Researcher: The target is a putative phage metallopeptidase domain-containing protein from bacteria, possibly just one domain of it: MQKRPYPPENILGLEPEFDGYEFEPAPEVKKWIWDTFIQPDGELYNEDHDHISAFEGSFFEVLWASGGFIKGERLVLGQCEKVMFRAGGWQKARQELQMRRWFGHVPEYLITLDAQHCADCTDMEFCALVEHELYHIGVKRDEDGNMLMSR

The starting design is a minibinder of 92 residues: SEAERFFEEAIEVFGRMDSEIAQEAKEALERARKYINDGNTEALEFAQFFFQTFLLFYEDGDEEGMRRALKKAQKAIDKAEETREELKKEQQ

Where do they meet?

Modeller: Every structure and binding outcome here comes from computation, not from measurement. Binder helix 3 lies along a helical stretch of the target, from Met124 to Tyr135. The binder's Phe49 sits among target Phe37, Leu44, Met124, Cys127, Ala128 and Glu131, while its Leu56, Phe57 and Asp60 gather around target His132. From helix 4, binder Lys72 reaches a target loop carrying Asn46, Glu47 and Asp48.

Researcher: Each trial modifies the best design so far, the parent. What do E59W and D60L do to the starting design?

Modeller: That variant ranks far lower. In the parent, binder Glu59 rests against target Arg74, and binder Asp60 hydrogen-bonds to target His132. Hydrophobic side chains may suit these polar partners poorly, and leucine cannot make that bond. The variant has no reliable placement, however, so its contacts are unknown.

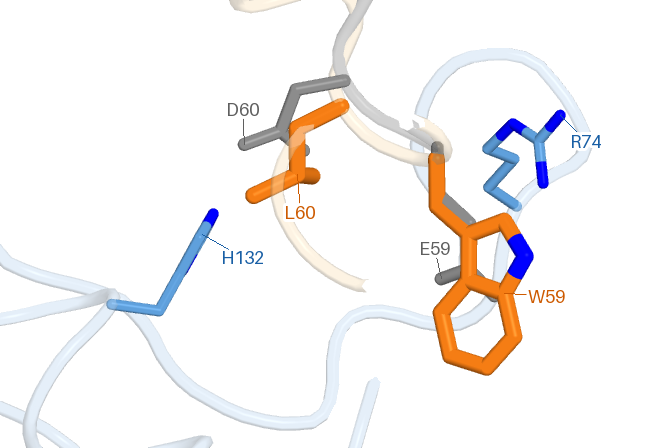
E59W and D60L overlaid on the parent's pose, with old side chains gray, new ones orange, and target Arg74 and His132 blue. In every panel, a dashed line is a polar contact in that particular model; some don't hold up in repeat predictions, and the text doesn't count them.

Researcher: What about Q48S with L56V?

Modeller: Predicted affinity is lower. Binder Gln48 lies against target Met124, which serine only grazes. Valine at 56 keeps leucine's partners, target Ala128 and His132. Both replacements shorten a side chain, so a looser fit is plausible.

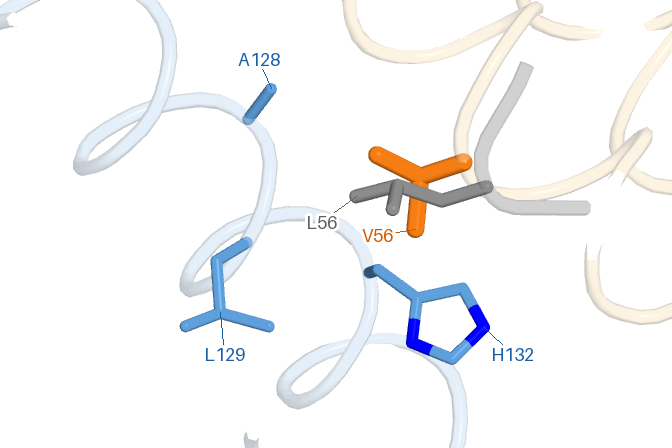
L56V beside target Ala128, Leu129 and His132.

Researcher: And F46K with K72Q?

Modeller: This design ranks higher and becomes the parent. Binder Lys46 contacts target Leu44, as phenylalanine does. At 72, glutamine gives up lysine's salt bridges to target Glu47 and Asp48, but hydrogen-bonds to Asn46 and Glu47. Meanwhile, binder Lys75 gains a salt bridge to target Glu47, and binder Phe50 meets target Asn46. The loop may prefer this redistribution of partners, though neither replacement can be credited alone.

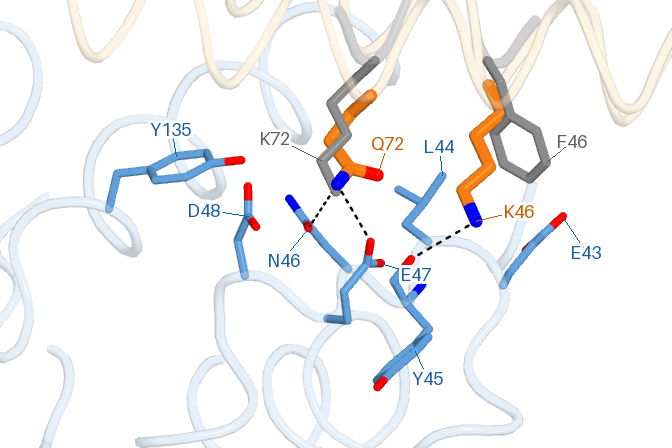
F46K and K72Q with target Glu43 through Asp48, and Tyr135.

Researcher: How do Q48D and F57D fare?

Modeller: They are expected to hurt a great deal. Aspartate at binder position 48 hardly reaches target Met124. Binder Phe57 lies against target His132 and Tyr135, whereas aspartate there hydrogen-bonds to the histidine and leaves the tyrosine. Binder Gln52 also loses target Met124, so thinner coverage at both ends of the target's helical stretch may be the cost.

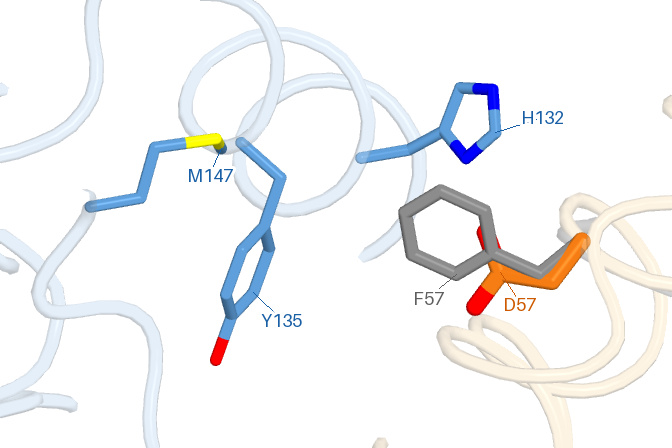
F57D near target His132, Tyr135 and Met147.

Researcher: What happens with F49Y, F57S and D62V?

Modeller: Predicted affinity is about the same, and the parent stays. Binder Tyr49 loses target Phe37 and Leu44 but hydrogen-bonds to Glu131 and the Cys127 backbone. Binder Ser57 swaps ring contacts for hydrogen bonds to target His132. At 62, a salt bridge to target Arg141 gives way to valine touching His132 and His136. The binder also shifts, bringing its Thr53 against target Tyr135, which may offset the missing ring.

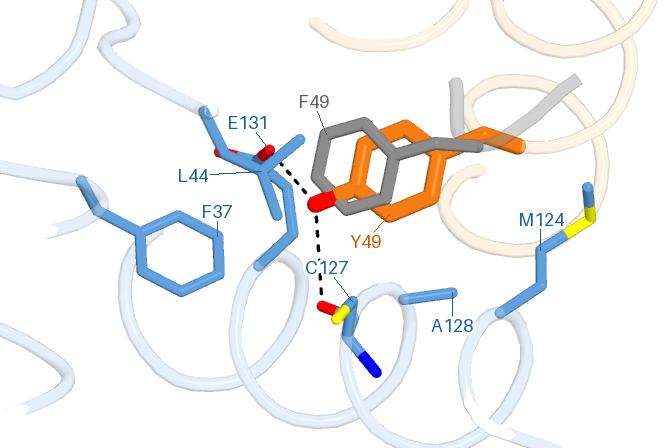
F49Y among target Phe37, Leu44, Met124, Cys127, Ala128 and Glu131.

Researcher: And T53R, F57Q and E59Q together?

Modeller: They rank far lower. The parent's Thr53 touches target Glu131 and His132, its Phe57 covers His132 and Tyr135, and its Glu59 makes a backbone hydrogen bond to target Arg74. Arginine might be too bulky for threonine's place, but the variant's position is too uncertain to tell.

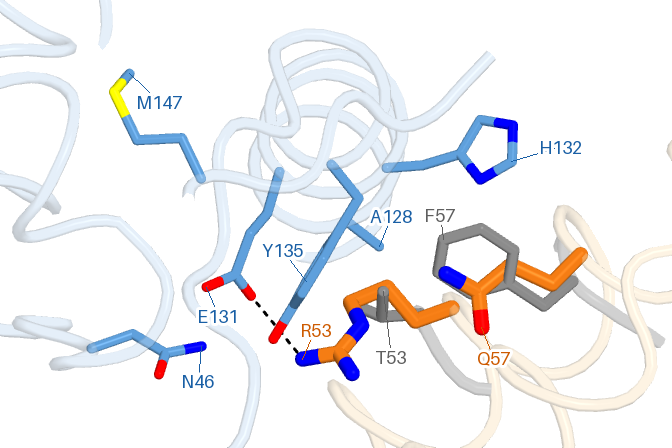
T53R and F57Q with target Ala128, Glu131, His132 and Tyr135.

Researcher: What comes of F49W and L56I?

Modeller: Predicted affinity is much lower. Binder Trp49 retains target Leu44, Met124 and Cys127 but loses Phe37, Ala128 and Glu131. Binder Ile56 keeps all of leucine's partners. The larger ring probably fits the pocket poorly, although isoleucine's branching near the backbone could also matter in a helix.

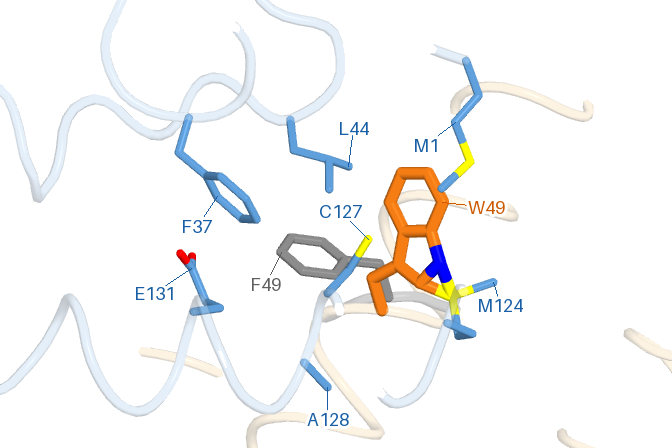
F49W with target Phe37, Leu44, Met124, Cys127, Ala128 and Glu131.

Researcher: How about E45R, F57Q and E59W?

Modeller: The combination is expected to hurt. Binder position 45 goes from brushing target Met1 and Met124 to a salt bridge with Glu43. Binder Gln57 hydrogen-bonds to target His132 but drops Tyr135. Tryptophan at 59 preserves the backbone bond to target Arg74, while binder Asp60 loses its salt bridge there. The new charge pair apparently does not cover the losses.

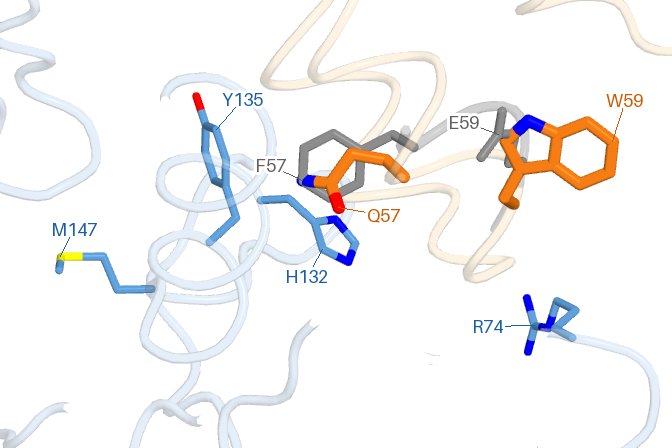
F57Q and E59W near target Arg74, His132 and Tyr135.

Researcher: What do F49Y, F50Y and D60E give?

Modeller: A design that ranks far lower. Binder Tyr49 hydrogen-bonds to target Glu131 and the Cys127 backbone, but loses Phe37. The ring at binder position 50 moves from target Asn46 to Glu131. Binder Glu60 bonds to target His132 and His136, yet touches Arg74 without aspartate's salt bridge. Binder Gln72 also loses its bond to target Glu47. New hydrogen bonds need not pay, since polar groups must shed water to form them.

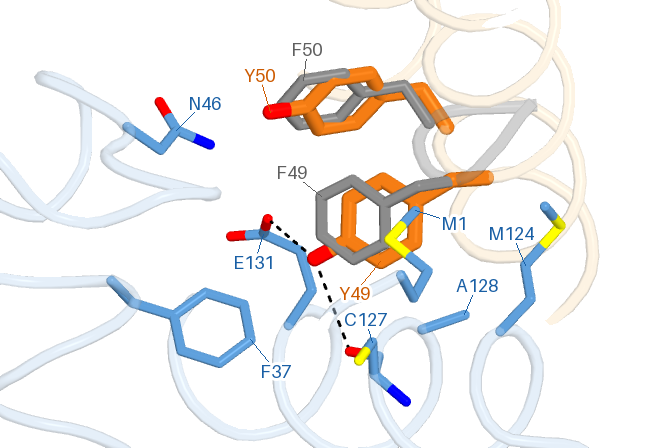
F49Y and F50Y beside target Phe37, Asn46, Cys127 and Glu131.

Researcher: And K46M with F57K?

Modeller: These are expected to hurt badly. The parent's Lys46 meets target Leu44, and its Phe57 meets target His132 and Tyr135. Lysine may be a poor substitute against those rings, but no dependable arrangement emerges to explain the result.

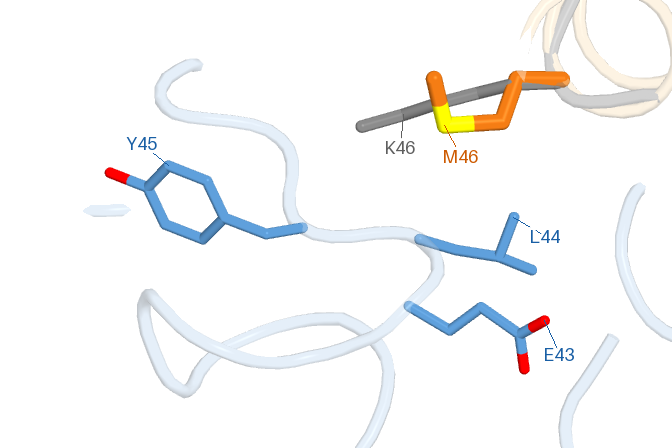
K46M overlaid on the parent's pose, near target Glu43, Leu44 and Tyr45.

Researcher: What about K46E and E63D?

Modeller: Predicted affinity is far lower. Binder Glu46 loses lysine's contact with target Leu44, and position 63 has no lasting partner either way. Binder Phe50 lets go of target Asn46, and binder Gln72 loses its bond to target Glu47. One reading is that this acidic loop repels the added negative charge.

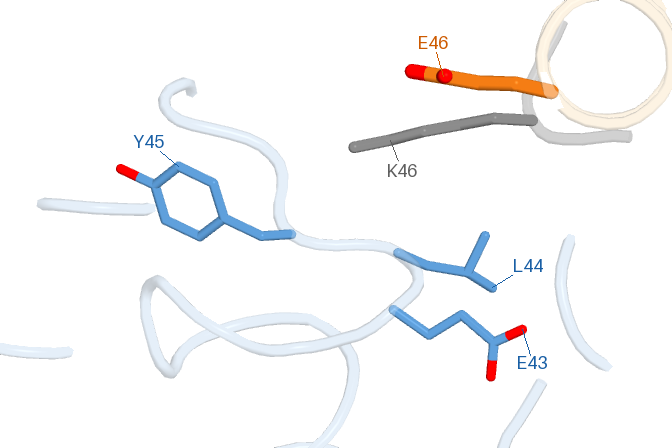
K46E beside target Glu43, Leu44 and Tyr45.

Researcher: How does the trial with F49Y, F50Y and Q72F turn out?

Modeller: It ranks much lower. Binder Tyr49 bonds to target Glu131 but loses Phe37, while binder Tyr50 leaves target Asn46 and only skims Glu131. Phenylalanine at 72 cannot make glutamine's hydrogen bonds to target Asn46 and Glu47, and binder Lys75 loses its salt bridge. A weaker hold on the loop is a likely contributor.

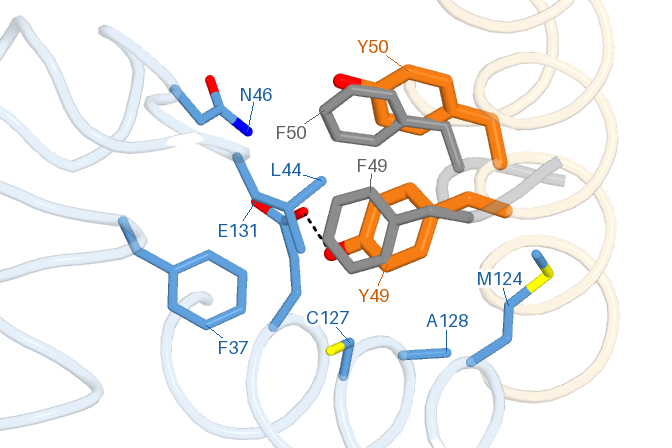
F49Y and F50Y with target Phe37, Leu44, Asn46 and Glu131.

Researcher: And E45Q, F49L and F50Q?

Modeller: They are expected to help, and this design becomes the parent. Binder Gln45 stays at the fringe, like the glutamate. Binder Leu49 keeps target Leu44, Met124, Cys127 and Ala128 while releasing Phe37 and Glu131. Binder Gln50 leaves target Asn46 to hydrogen-bond with Glu131, and binder Gln72 trades its bond to target Asn46 for one to Asp48. Leucine may serve the nonpolar patch while glutamine serves the neighbouring acid, though their effects are not separated. Contact with target Phe37 appears dispensable.

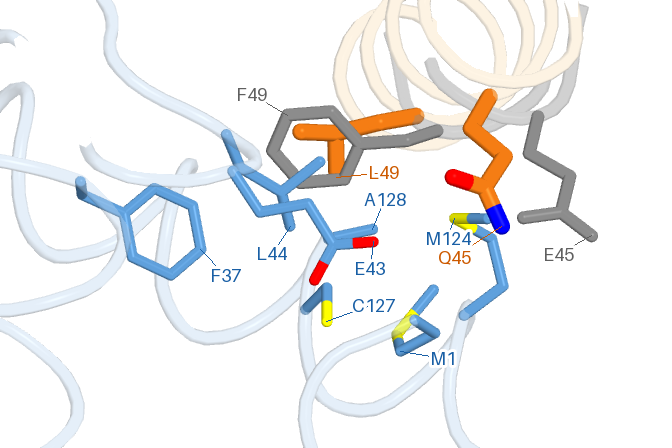
F49L and E45Q among target Met1, Phe37, Glu43, Leu44, Met124, Cys127 and Ala128.

Researcher: What follows from Q45E, K46I and L49Y?

Modeller: The variant ranks lower. Binder Glu45 settles closer against target Met124, but isoleucine at 46 only brushes target Leu44, lysine's partner. Binder Tyr49 reaches target Phe37 and Glu131 while losing Ala128. The contacts given up may matter more than those gained.

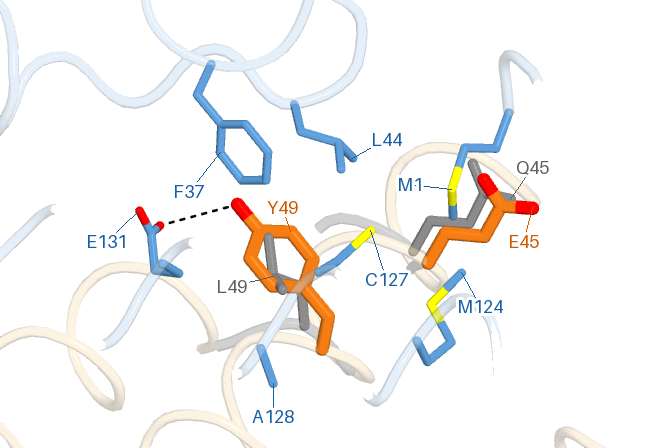
L49Y and Q45E near target Phe37, Leu44, Met124, Ala128 and Glu131.

Researcher: How about F57N, E64M and K75S?

Modeller: Predicted affinity is much lower. Binder Asn57 hydrogen-bonds to target His132 but leaves Tyr135. Methionine at 64 loses glutamate's faint contacts with target Met147, Met149 and Ser150, and serine at 75 loses the salt bridge to target Glu47. Removing both an aromatic contact and a charge pair plausibly accounts for the drop.

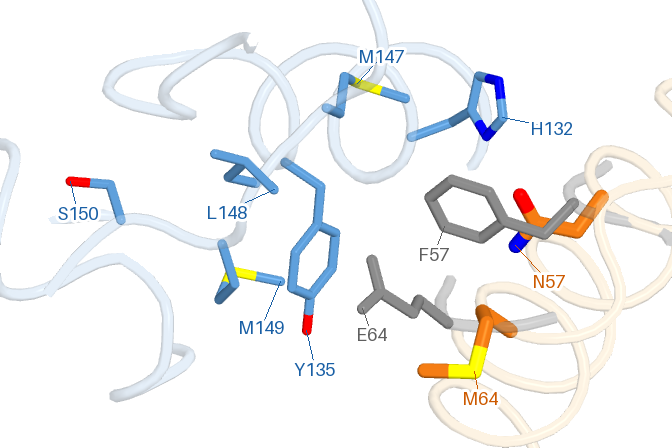
F57N and E64M with target His132, Tyr135 and Met147 through Ser150.

Researcher: And I36V with T41E?

Modeller: The ranking is essentially unchanged, so the parent stays. Binder positions 36, in helix 2, and 41, in helix 3, have no persistent contact with the target before or after, which fits that result.

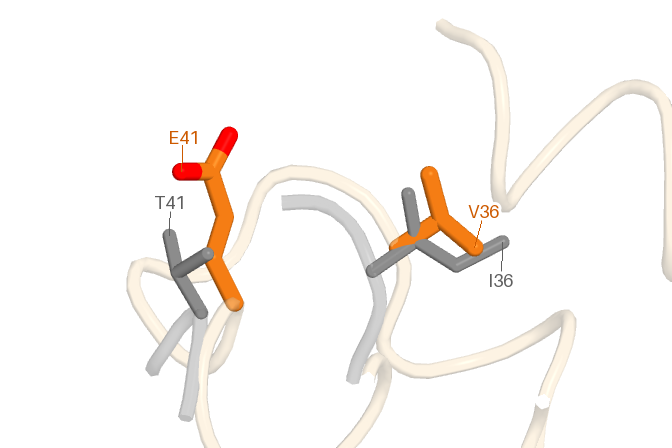
I36V and T41E, with no target residue close enough to draw.

Researcher: Which design is best overall?

Modeller: The one carrying E45Q, F46K, F49L, F50Q and K72Q. It ranks far higher than the start, and its interface is predicted with confidence.

Its sequence is: SEAERFFEEAIEVFGRMDSEIAQEAKEALERARKYINDGNTEALQKAQLQFQTFLLFYEDGDEEGMRRALKQAQKAIDKAEETREELKKEQQ

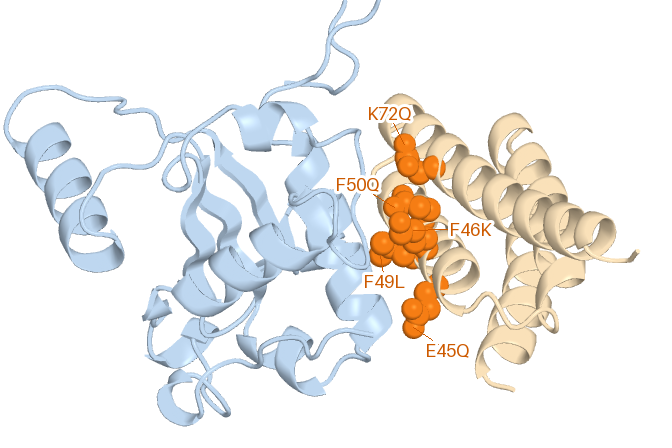
The final complex, with the target pale blue, the binder pale orange, and side chains that differ from the start as orange spheres.

Researcher: What does this target want from a binder?

Modeller: On binder helix 3, the predictions favor leucine at 49 against target Leu44, Met124, Cys127 and Ala128, with glutamine at 50 bonding to target Glu131. They also favor keeping binder Gln48 and Gln52 on target Met124, binder Thr53 and Leu56 beside target His132, binder Phe57 across target His132 and Tyr135, and binder Asp60 between target Arg74 and His132. Facing the target's acidic loop, they favor long polar or positive side chains: the binder's Lys46, Arg68, Gln72 and Lys75.

They argue against an acid at binder position 46, shorter residues at 48, tryptophan at 49, and hydrophobic replacements at 60 or 72. No variant with tyrosine at 49 ranks higher, and those with a polar residue at 57 rank lower, except one that holds level in a shifted pose. Because every trial combines replacements, these preferences for single positions remain inferences.